Student: The target is a bacterial four-helix bundle protein: MKEKLKKRTQTFAIDCGYLCSRFPATREYDAYCRQLIRCAASVGANYRAACRAKSDADFLNKLKIVEEEADESMYFLEILLIISQKEHQEIKRLLQEANELLSIIVASINTVRKRIKDKK

The starting binder is a 122-residue nanobody: QVQLQESGGGLVQAGGSLRLSCAASGTTVSRNTMGWYRQAPGKEREFVATIRIAGYTYYADSVKGRFTISRDNAKNTVYLQMNSLKPEDTAVYYCAVSSRPGIGRAENYPYWGQGTQVTVSS

Co-folded model of the target and the binder:
């Protein structure tokens, strides 16, 4: 599961970059695309850091960072979907992918929180 | 100012259905993240469902497949359709709104309704 998700989050970031390359270099697209690329890359980077966690508490904290970056990636994709006149099919595909990634991370957070609470 | 008013709660038998409504004023439901949370006596408020500005939805595992969040932009209202209700679904249900995304964590929602009681009897 961990290795599949490492690859999946990396692919998500790469695809967000490809999407952004198809938009014009205007003020608003430059700003939103730069933020999307940052957030999308951070999802995978922080997931890999979570996989190296030394404790359940460390793992939980790092997963919360992954959750925040995935959530922010969806936000910028949603903005692009609203403002763009093109690429809607790809934006919707990436939104669905980001939503699935976010759901996996939230489920993992809930599982780890319960495990920590049960040990107390 | 932002105001959220929940309605549609009540007493229902296990296996039954209820539809909760959250009427919003001072904010636009289609331009914000809207969420449903619940709190049973003696427990912390827990996440139920979220609908995002682009219409994507997310659910707590405990309600997935049974509950559906939706919205009617013309009425500025968010709904929670609750099917196959169980006694453990008994709680006060709260509507919440945020301009920031924040599924799963109540601290990301600055505005809340007063709540509506749902009681599921066996």
């Amino acid at each position: 599961m961990k290795e599949k998700l490492k690859k999946r989050t990396q692919t998500f970031a790469i695809d967000c970059g490809y999407l952004c390359s198809r938009f014009p270099a205007t003020r608003e697209y430059d700003a939103y695309c730069r933020q999307l690329i940052r957030c999308a890359a951070s999802v995978g980077a922080n997931y890999r850091a979570a996989c190296r966690a030394k404790s359940d508490a460390d793992f939980l904290n790092k997963l919360k960072i992954v959750e925040e970056e995935a959530d922010e990636s969806m936000y910028f994709l949603e903005i692009l979907l609203i403002i763009s006149q093109k690429e809607h099919q790809e934006i919707k595909r990436l939104l669905q992918e980001a939503n699935e990634l976010l759901s996996i991370i939230v489920a993992s957070i809930n599982t780890v929180r319960k495990r920590i609470k049960d040990k107390k | 100012q932002v105001q959220l008013q929940e309605s549609g709660g009540g007493l229902v038998q296990a296996g039954g259905s209820l539809r909760l409504s959250c009427a919003a004023s001072g904010t636009t439901v289609s331009r914000n993240t809207m969420g449903w949370y619940r709190q049973a006596p003696g427990k912390e408020r827990e996440f139920v469902a979220t609908i995002r500005i682009a219409g994507y939805t997310y659910y707590a595992d405990s309600v997935k497949g049974r509950f559906t969040i939706s919205r009617d932009n013309a009425k500025n209202t968010v709904y929670l359709q609750m099917n196959s209700l169980k006694p453990e679904d008994t709680a006060v249900y709260y509507c919440a709104v945020s301009s920031r995304p924040g599924i799963g964590r109540a601290e990301n929602y600055p505005y809340w309704g007063q709540g509506t009681q749902v009681t599921v009897s066996s």

Which part of the target are we looking at?

Tutor: A helical surface with an acidic stretch, E67, E68, D71, E72 and E78, alongside M74, Y75 and I82. It also takes in K92, L95, Q96, N99, L102 and V106. Nanobody residues are numbered sequentially, not by an antibody scheme. Every structure and binding change we discuss is computed by a prediction model, not measured.

Student: What does the first step, I103→M in the nanobody's CDR3, do?

Tutor: It is predicted to be neutral. Methionine is more flexible than isoleucine but similarly hydrophobic, and neither version has a reliable placement on the target. The starting design remains the parent sequence, the best so far, on which the next mutation is made.

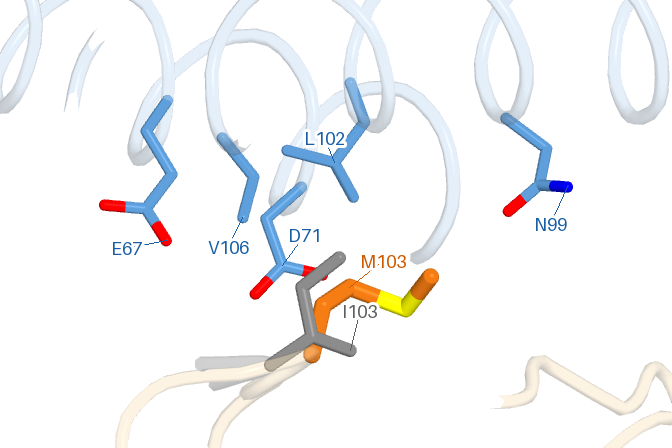
Binder I103→M near target E67, D71, N99, L102 and V106, with the old side chain gray, the new one orange and target residues blue. Dashes in these pictures mark polar contacts in a single prediction; only those that persist from model to model count as bonds in the text.

Student: What about R52→Y/R105→I, in CDR2 and CDR3?

Tutor: That variant is a poorer predicted binder and is dropped. Losing two positive charges could be unhelpful against an acidic surface, but with no dependable pose before or after, contacts cannot explain it.

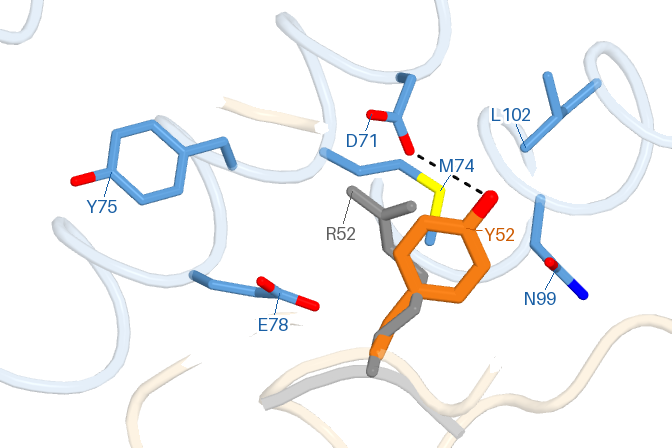
Binder R52→Y with target D71, M74, Y75, E78, N99 and L102.

Student: And I53→R in CDR2?

Tutor: It is expected to reduce affinity, so I53 stays. The pose is still uncertain, leaving the cause open, but extra positive charge is evidently not enough by itself.

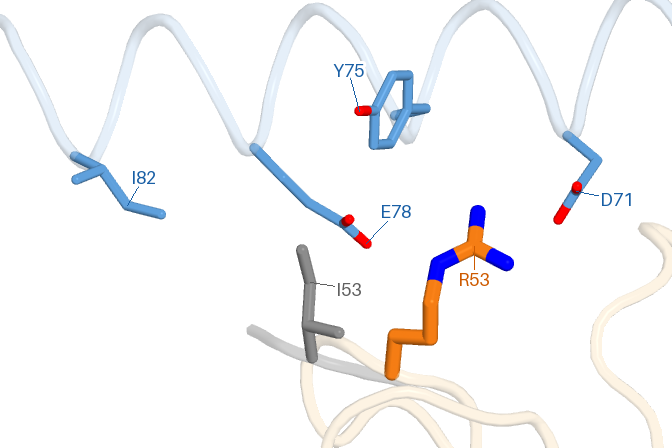
Binder I53→R with target D71, Y75, E78 and I82.

Student: How does R100→G/I103→Y fare in CDR3?

Tutor: It is a better predicted binder and becomes the parent sequence. A credible pose now appears, with the binder's Y103 lying against target L102, while G100 makes no consistent contact. The ring offers a broad packing surface, and glycine may let the loop bend into place, but this step cannot divide the credit.

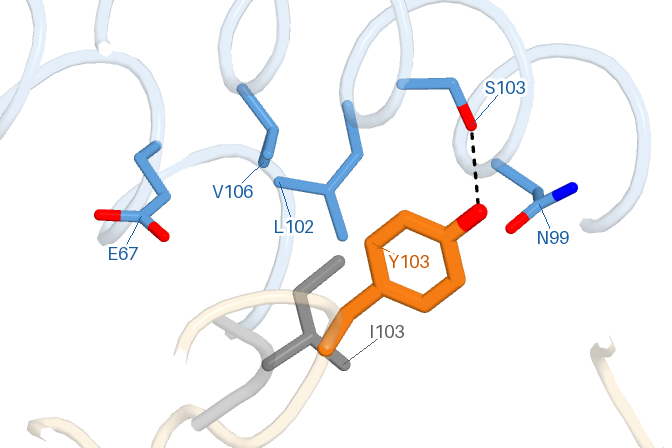
Binder I103→Y with target E67, N99, L102, S103 and V106.

Student: What happens with A54→N in CDR2?

Tutor: The mutation is predicted to be strongly deleterious. The binder's A54 nestles against target E78 and I82, and with asparagine the pose becomes unreliable. A larger, polar side chain probably does not fit so close to the helix. Alanine is kept.

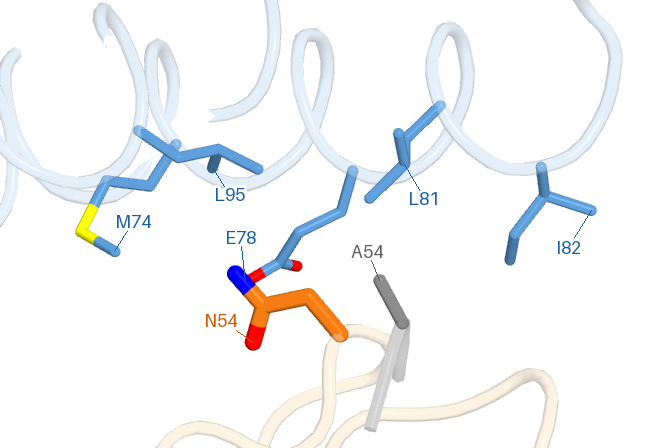
Binder A54→N with target M74, E78, L81, I82 and L95.

Student: And Y58→F, in the same loop?

Tutor: Predicted binding is essentially unchanged. The binder's Y58 rests on target M74 and N99, while phenylalanine rests on N99 and L102. Binder Y56 picks up M74, and binder R105 loses its packing against target E67. In this pose the hydroxyl seems dispensable, but with no clear gain, the parent sequence keeps tyrosine.

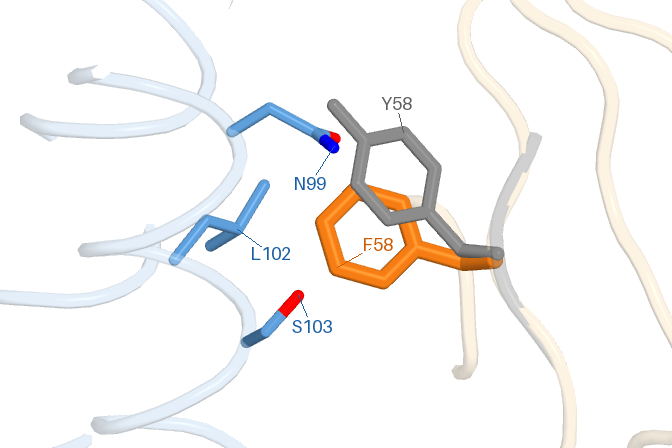
Binder Y58→F with target N99, L102 and S103, the old binder laid onto the new pose.

Student: What does Y103→R do?

Tutor: It gives a poorer predicted binder, so Y103 stays. Arginine gives up the packing against target L102 and instead hydrogen-bonds to the target's S103. That polar contact apparently does not make up for the ring.

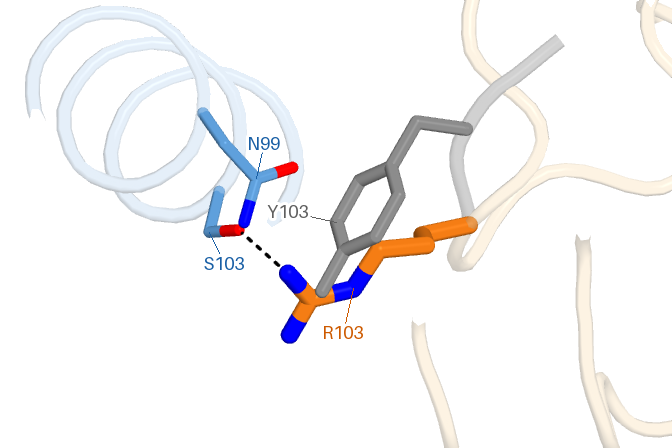
Binder Y103→R with target N99 and S103, the old binder laid onto the new pose.

Student: How about G100→S?

Tutor: It is predicted to be deleterious, and glycine is retained. The binder's G100 has no stable contact to lose, yet with serine the pose is no longer trustworthy. The contacts don't explain this; perhaps the loop needs a backbone shape that glycine adopts more easily.

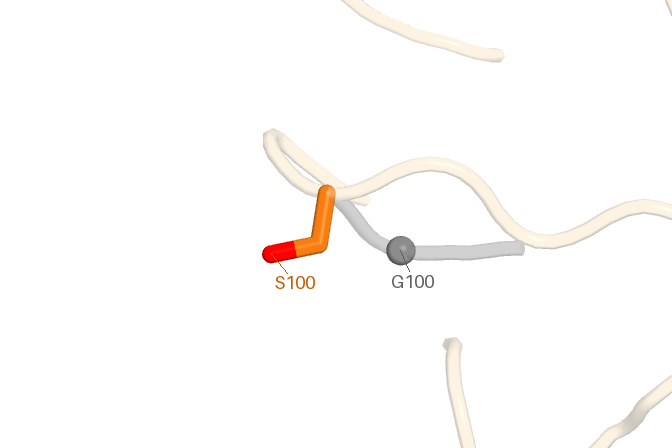
Binder G100→S, with no target residue close enough to be drawn.

Student: What comes of R52→L/Y103→F?

Tutor: The pair is expected to reduce affinity sharply and is discarded. In the parent sequence, R52 forms salt bridges with target D71 and E78, hydrogen-bonds to the D71 backbone and lies against M74 and E78. Leucine cannot make those polar bonds, and the variant has no convincing pose. Arginine's loss is the likelier cause, although binder Y103, which touches target L102, loses its hydroxyl at the same time.

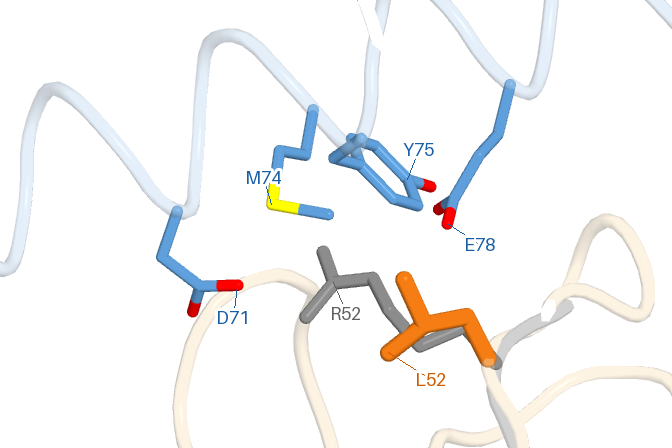
Binder R52→L with target D71, M74, Y75 and E78, the variant laid onto the earlier design's pose.

Student: And R105→K in CDR3?

Tutor: This is a much better predicted binder, and it becomes the parent sequence. Arginine packs against target E67 and forms a salt bridge with it, whereas lysine pairs with E68. Other contacts shift too: binder R31 meets target I82, the backbone of binder A54 hydrogen-bonds to E78, and binder Y56 settles against M74, while Y58 loses its packing on M74 and N99. Since the charge is unchanged, the gain may come from lysine's shorter, slimmer side chain letting the whole interface reseat.

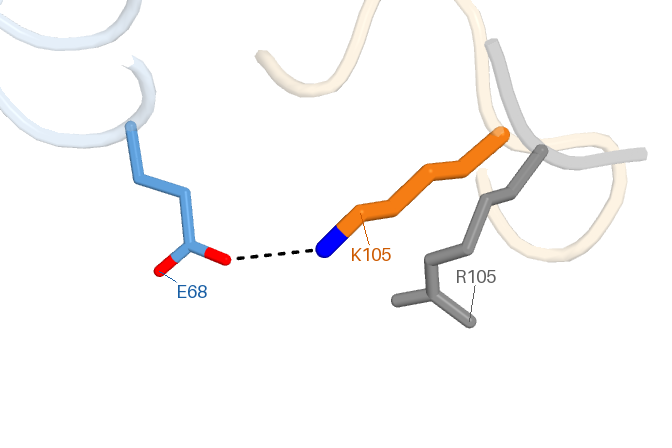
Binder R105→K with target E68, the old binder laid onto the new pose.

Student: What is the effect of Y103→P?

Tutor: It is predicted to be highly deleterious. In the new parent sequence, Y103 hydrogen-bonds to target E67 and leans on D71. Proline keeps the D71 contact but has no group to donate that hydrogen bond, and it may also constrain the loop. Tyrosine stays.

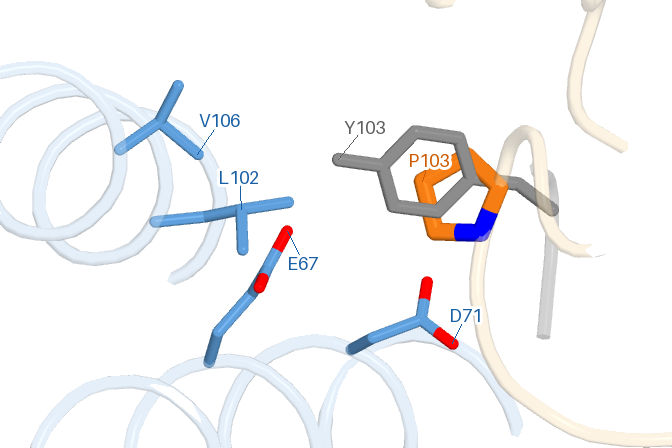
Binder Y103→P with target E67, D71, L102 and V106.

Student: What about Y103→N/K105→R?

Tutor: Together they make a far poorer predicted binder, and neither is kept. Binder N103 makes a backbone hydrogen bond to target D71 and touches L102, but the bond to E67 is gone. R105 forms salt bridges with both E67 and E68, and binder P101 gains contact with D71. Meanwhile binder R31 leaves I82, A54 loses its hydrogen bond to E78, and Y56 loses its bond to the Q96 backbone. Local gains seem to cost contacts across the interface, though we cannot assign that to one mutation.

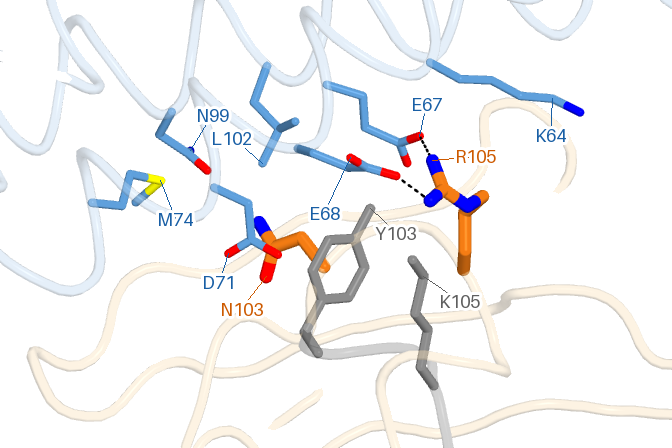
Binder Y103→N/K105→R with target K64, E67, E68, D71, M74, N99 and L102.

Student: How does Y58→F fare on this parent sequence?

Tutor: Here it is expected to reduce affinity greatly, so it is not adopted. The binder's Y58 now hydrogen-bonds to target N99 and rests on L102. Phenylalanine, lacking the hydroxyl, shifts to target S103 and V106. Binder Y103 gains a backbone bond to D71, but the R31 contact with I82 goes, as do the hydrogen bonds from A54 to E78 and Y56 to Q96. The same mutation was neutral earlier, which suggests the hydroxyl matters once the pose gives it a partner.

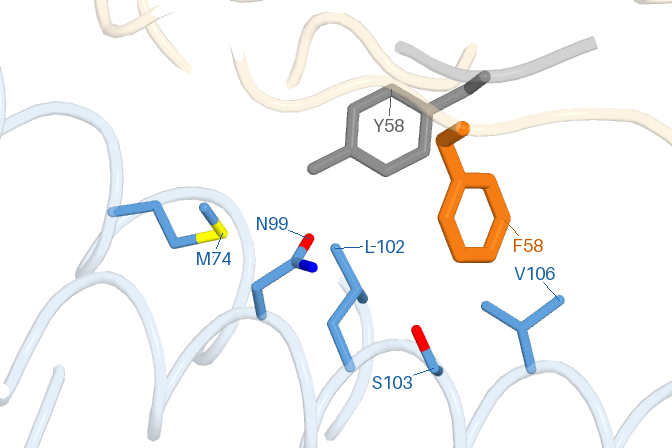
Binder Y58→F with target M74, N99, L102, S103 and V106.

Student: And G100→W/P101→V in CDR3?

Tutor: That combination is predicted to be very deleterious and is set aside. The binder's G100 just grazes target Y75, while P101 sits against E72 and Y75. Tryptophan finds no lasting contact, and valine only brushes D71. Binder R31 also loses I82, and Y103 its bond to E67. The glycine and proline may shape a turn that positions the loop, but their roles aren't separated here.

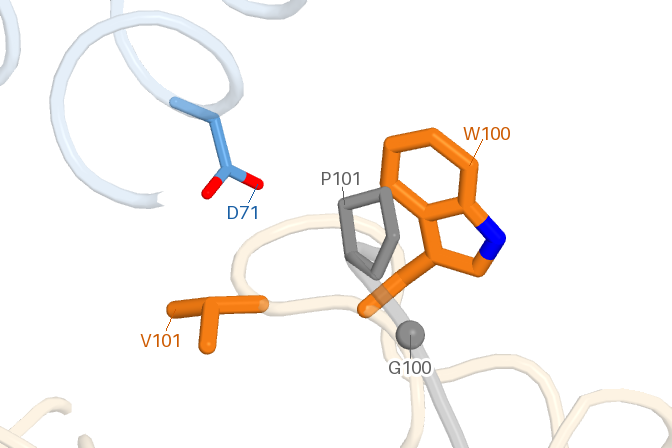
Binder G100→W/P101→V with target D71, the old binder laid onto the new pose.

Student: What does Y58→G do?

Tutor: The result is a much poorer predicted binder, and Y58 remains. Without a side chain, the position loses both the hydrogen bond to target N99 and the packing against L102, with nothing consistent in their place. Binder R31 comes away from I82 as well.

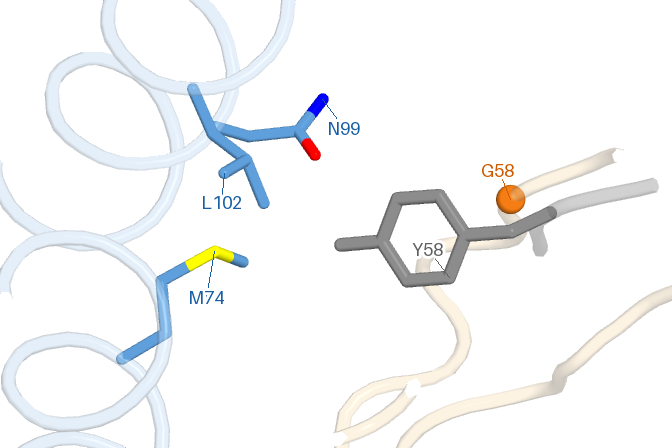
Binder Y58→G with target M74, N99 and L102.

Student: What about I53→R on the current parent sequence?

Tutor: It is expected to reduce affinity substantially, so isoleucine is kept. The binder's I53 fits against target E78 and I82, and with arginine no reliable pose is found. Although E78 is acidic, binder R52 already pairs with it, and this spot appears to suit a compact hydrophobic group beside I82.

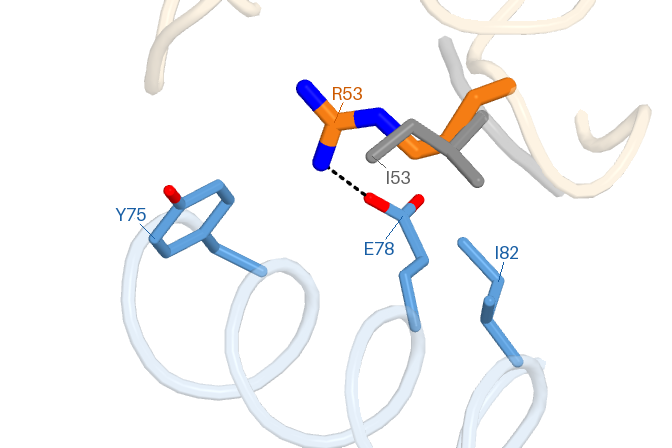
Binder I53→R with target Y75, E78 and I82.

Student: How does R52→H/Y103→W turn out?

Tutor: It is predicted to be severely deleterious and is not carried forward. The pose becomes uncertain. Histidine is shorter than arginine and mostly uncharged, so it is unlikely to bridge target D71 and E78. Tryptophan is bulkier than tyrosine and lacks its hydroxyl, which may cost the bond to target E67. Either or both could be responsible.

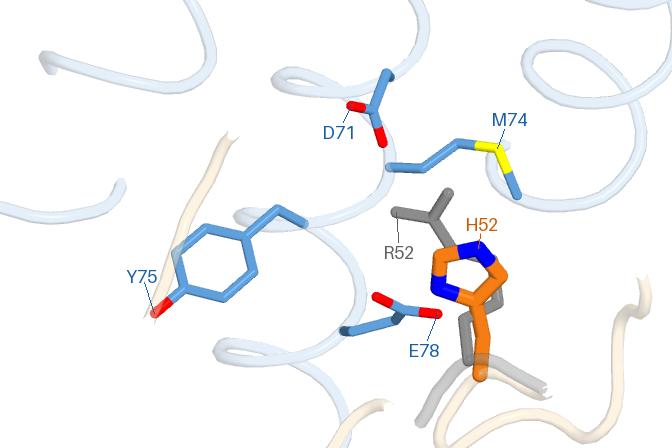
Binder R52→H with target D71, M74, Y75 and E78, the variant laid onto the earlier design's pose.

Student: And R31→Y/Y56→K, in CDR1 and CDR2?

Tutor: This is a far poorer predicted binder, without a dependable pose, so the parent sequence stands. Binder R31 touches only target I82, whereas Y56 lies against M74, L95, Q96 and N99 and hydrogen-bonds to both the side chain and backbone of Q96. Lysine would struggle to replace that ring, making it the stronger suspect, though neither mutation is tried alone.

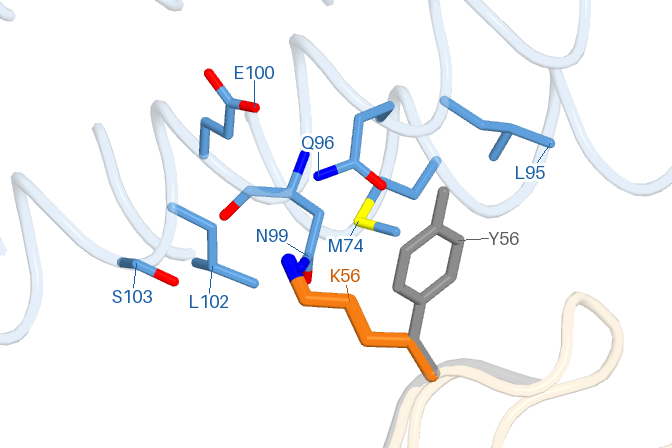
Binder Y56→K with target M74, L95, Q96, N99, E100, L102 and S103, the variant laid onto the earlier design's pose.

Student: Which design is best overall?

Tutor: The one carrying R100→G/I103→Y/R105→K, a much better predicted binder than the start, with a confidently modelled interface: QVQLQESGGGLVQAGGSLRLSCAASGTTVSRNTMGWYRQAPGKEREFVATIRIAGYTYYADSVKGRFTISRDNAKNTVYLQMNSLKPEDTAVYYCAVSSGPGYGKAENYPYWGQGTQVTVSS

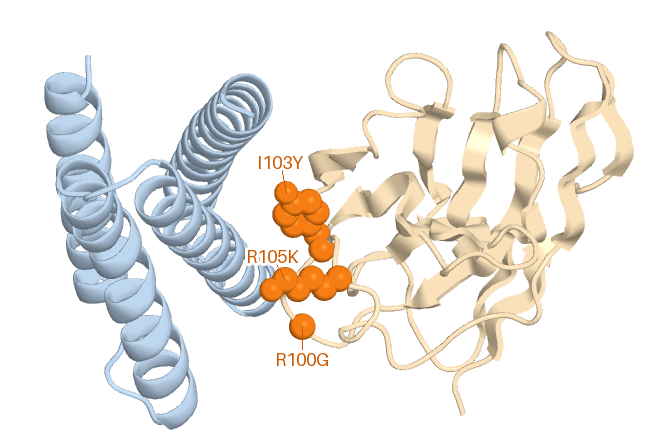
The whole final complex, with the target pale blue, the binder pale orange and side chains that differ from the start as orange spheres.

Student: So what does this target want from a binder?

Tutor: The predictions favor well-placed positive charges against the acidic stretch: binder R52 spanning target D71 and E78, and lysine rather than arginine at binder 105, paired with E68. They favor tyrosines that both pack and hydrogen-bond: Y56 at target M74, L95 and Q96, Y58 at N99 and L102, and Y103 at E67 and D71. Near target E78 and I82 they favor compact nonpolar residues, the binder's I53 and A54, with R31 also reaching I82. In CDR3, G100 and P101 appear to position the loop, with the proline against target E72 and Y75 and the G102 backbone bonded to D71.

They disfavor larger polar or charged residues at binder 53 and 54, a side chain at 100, and removing a tyrosine hydroxyl that has a partner. Replacing R52 or Y56 also looks risky, though the evidence comes only from paired mutations.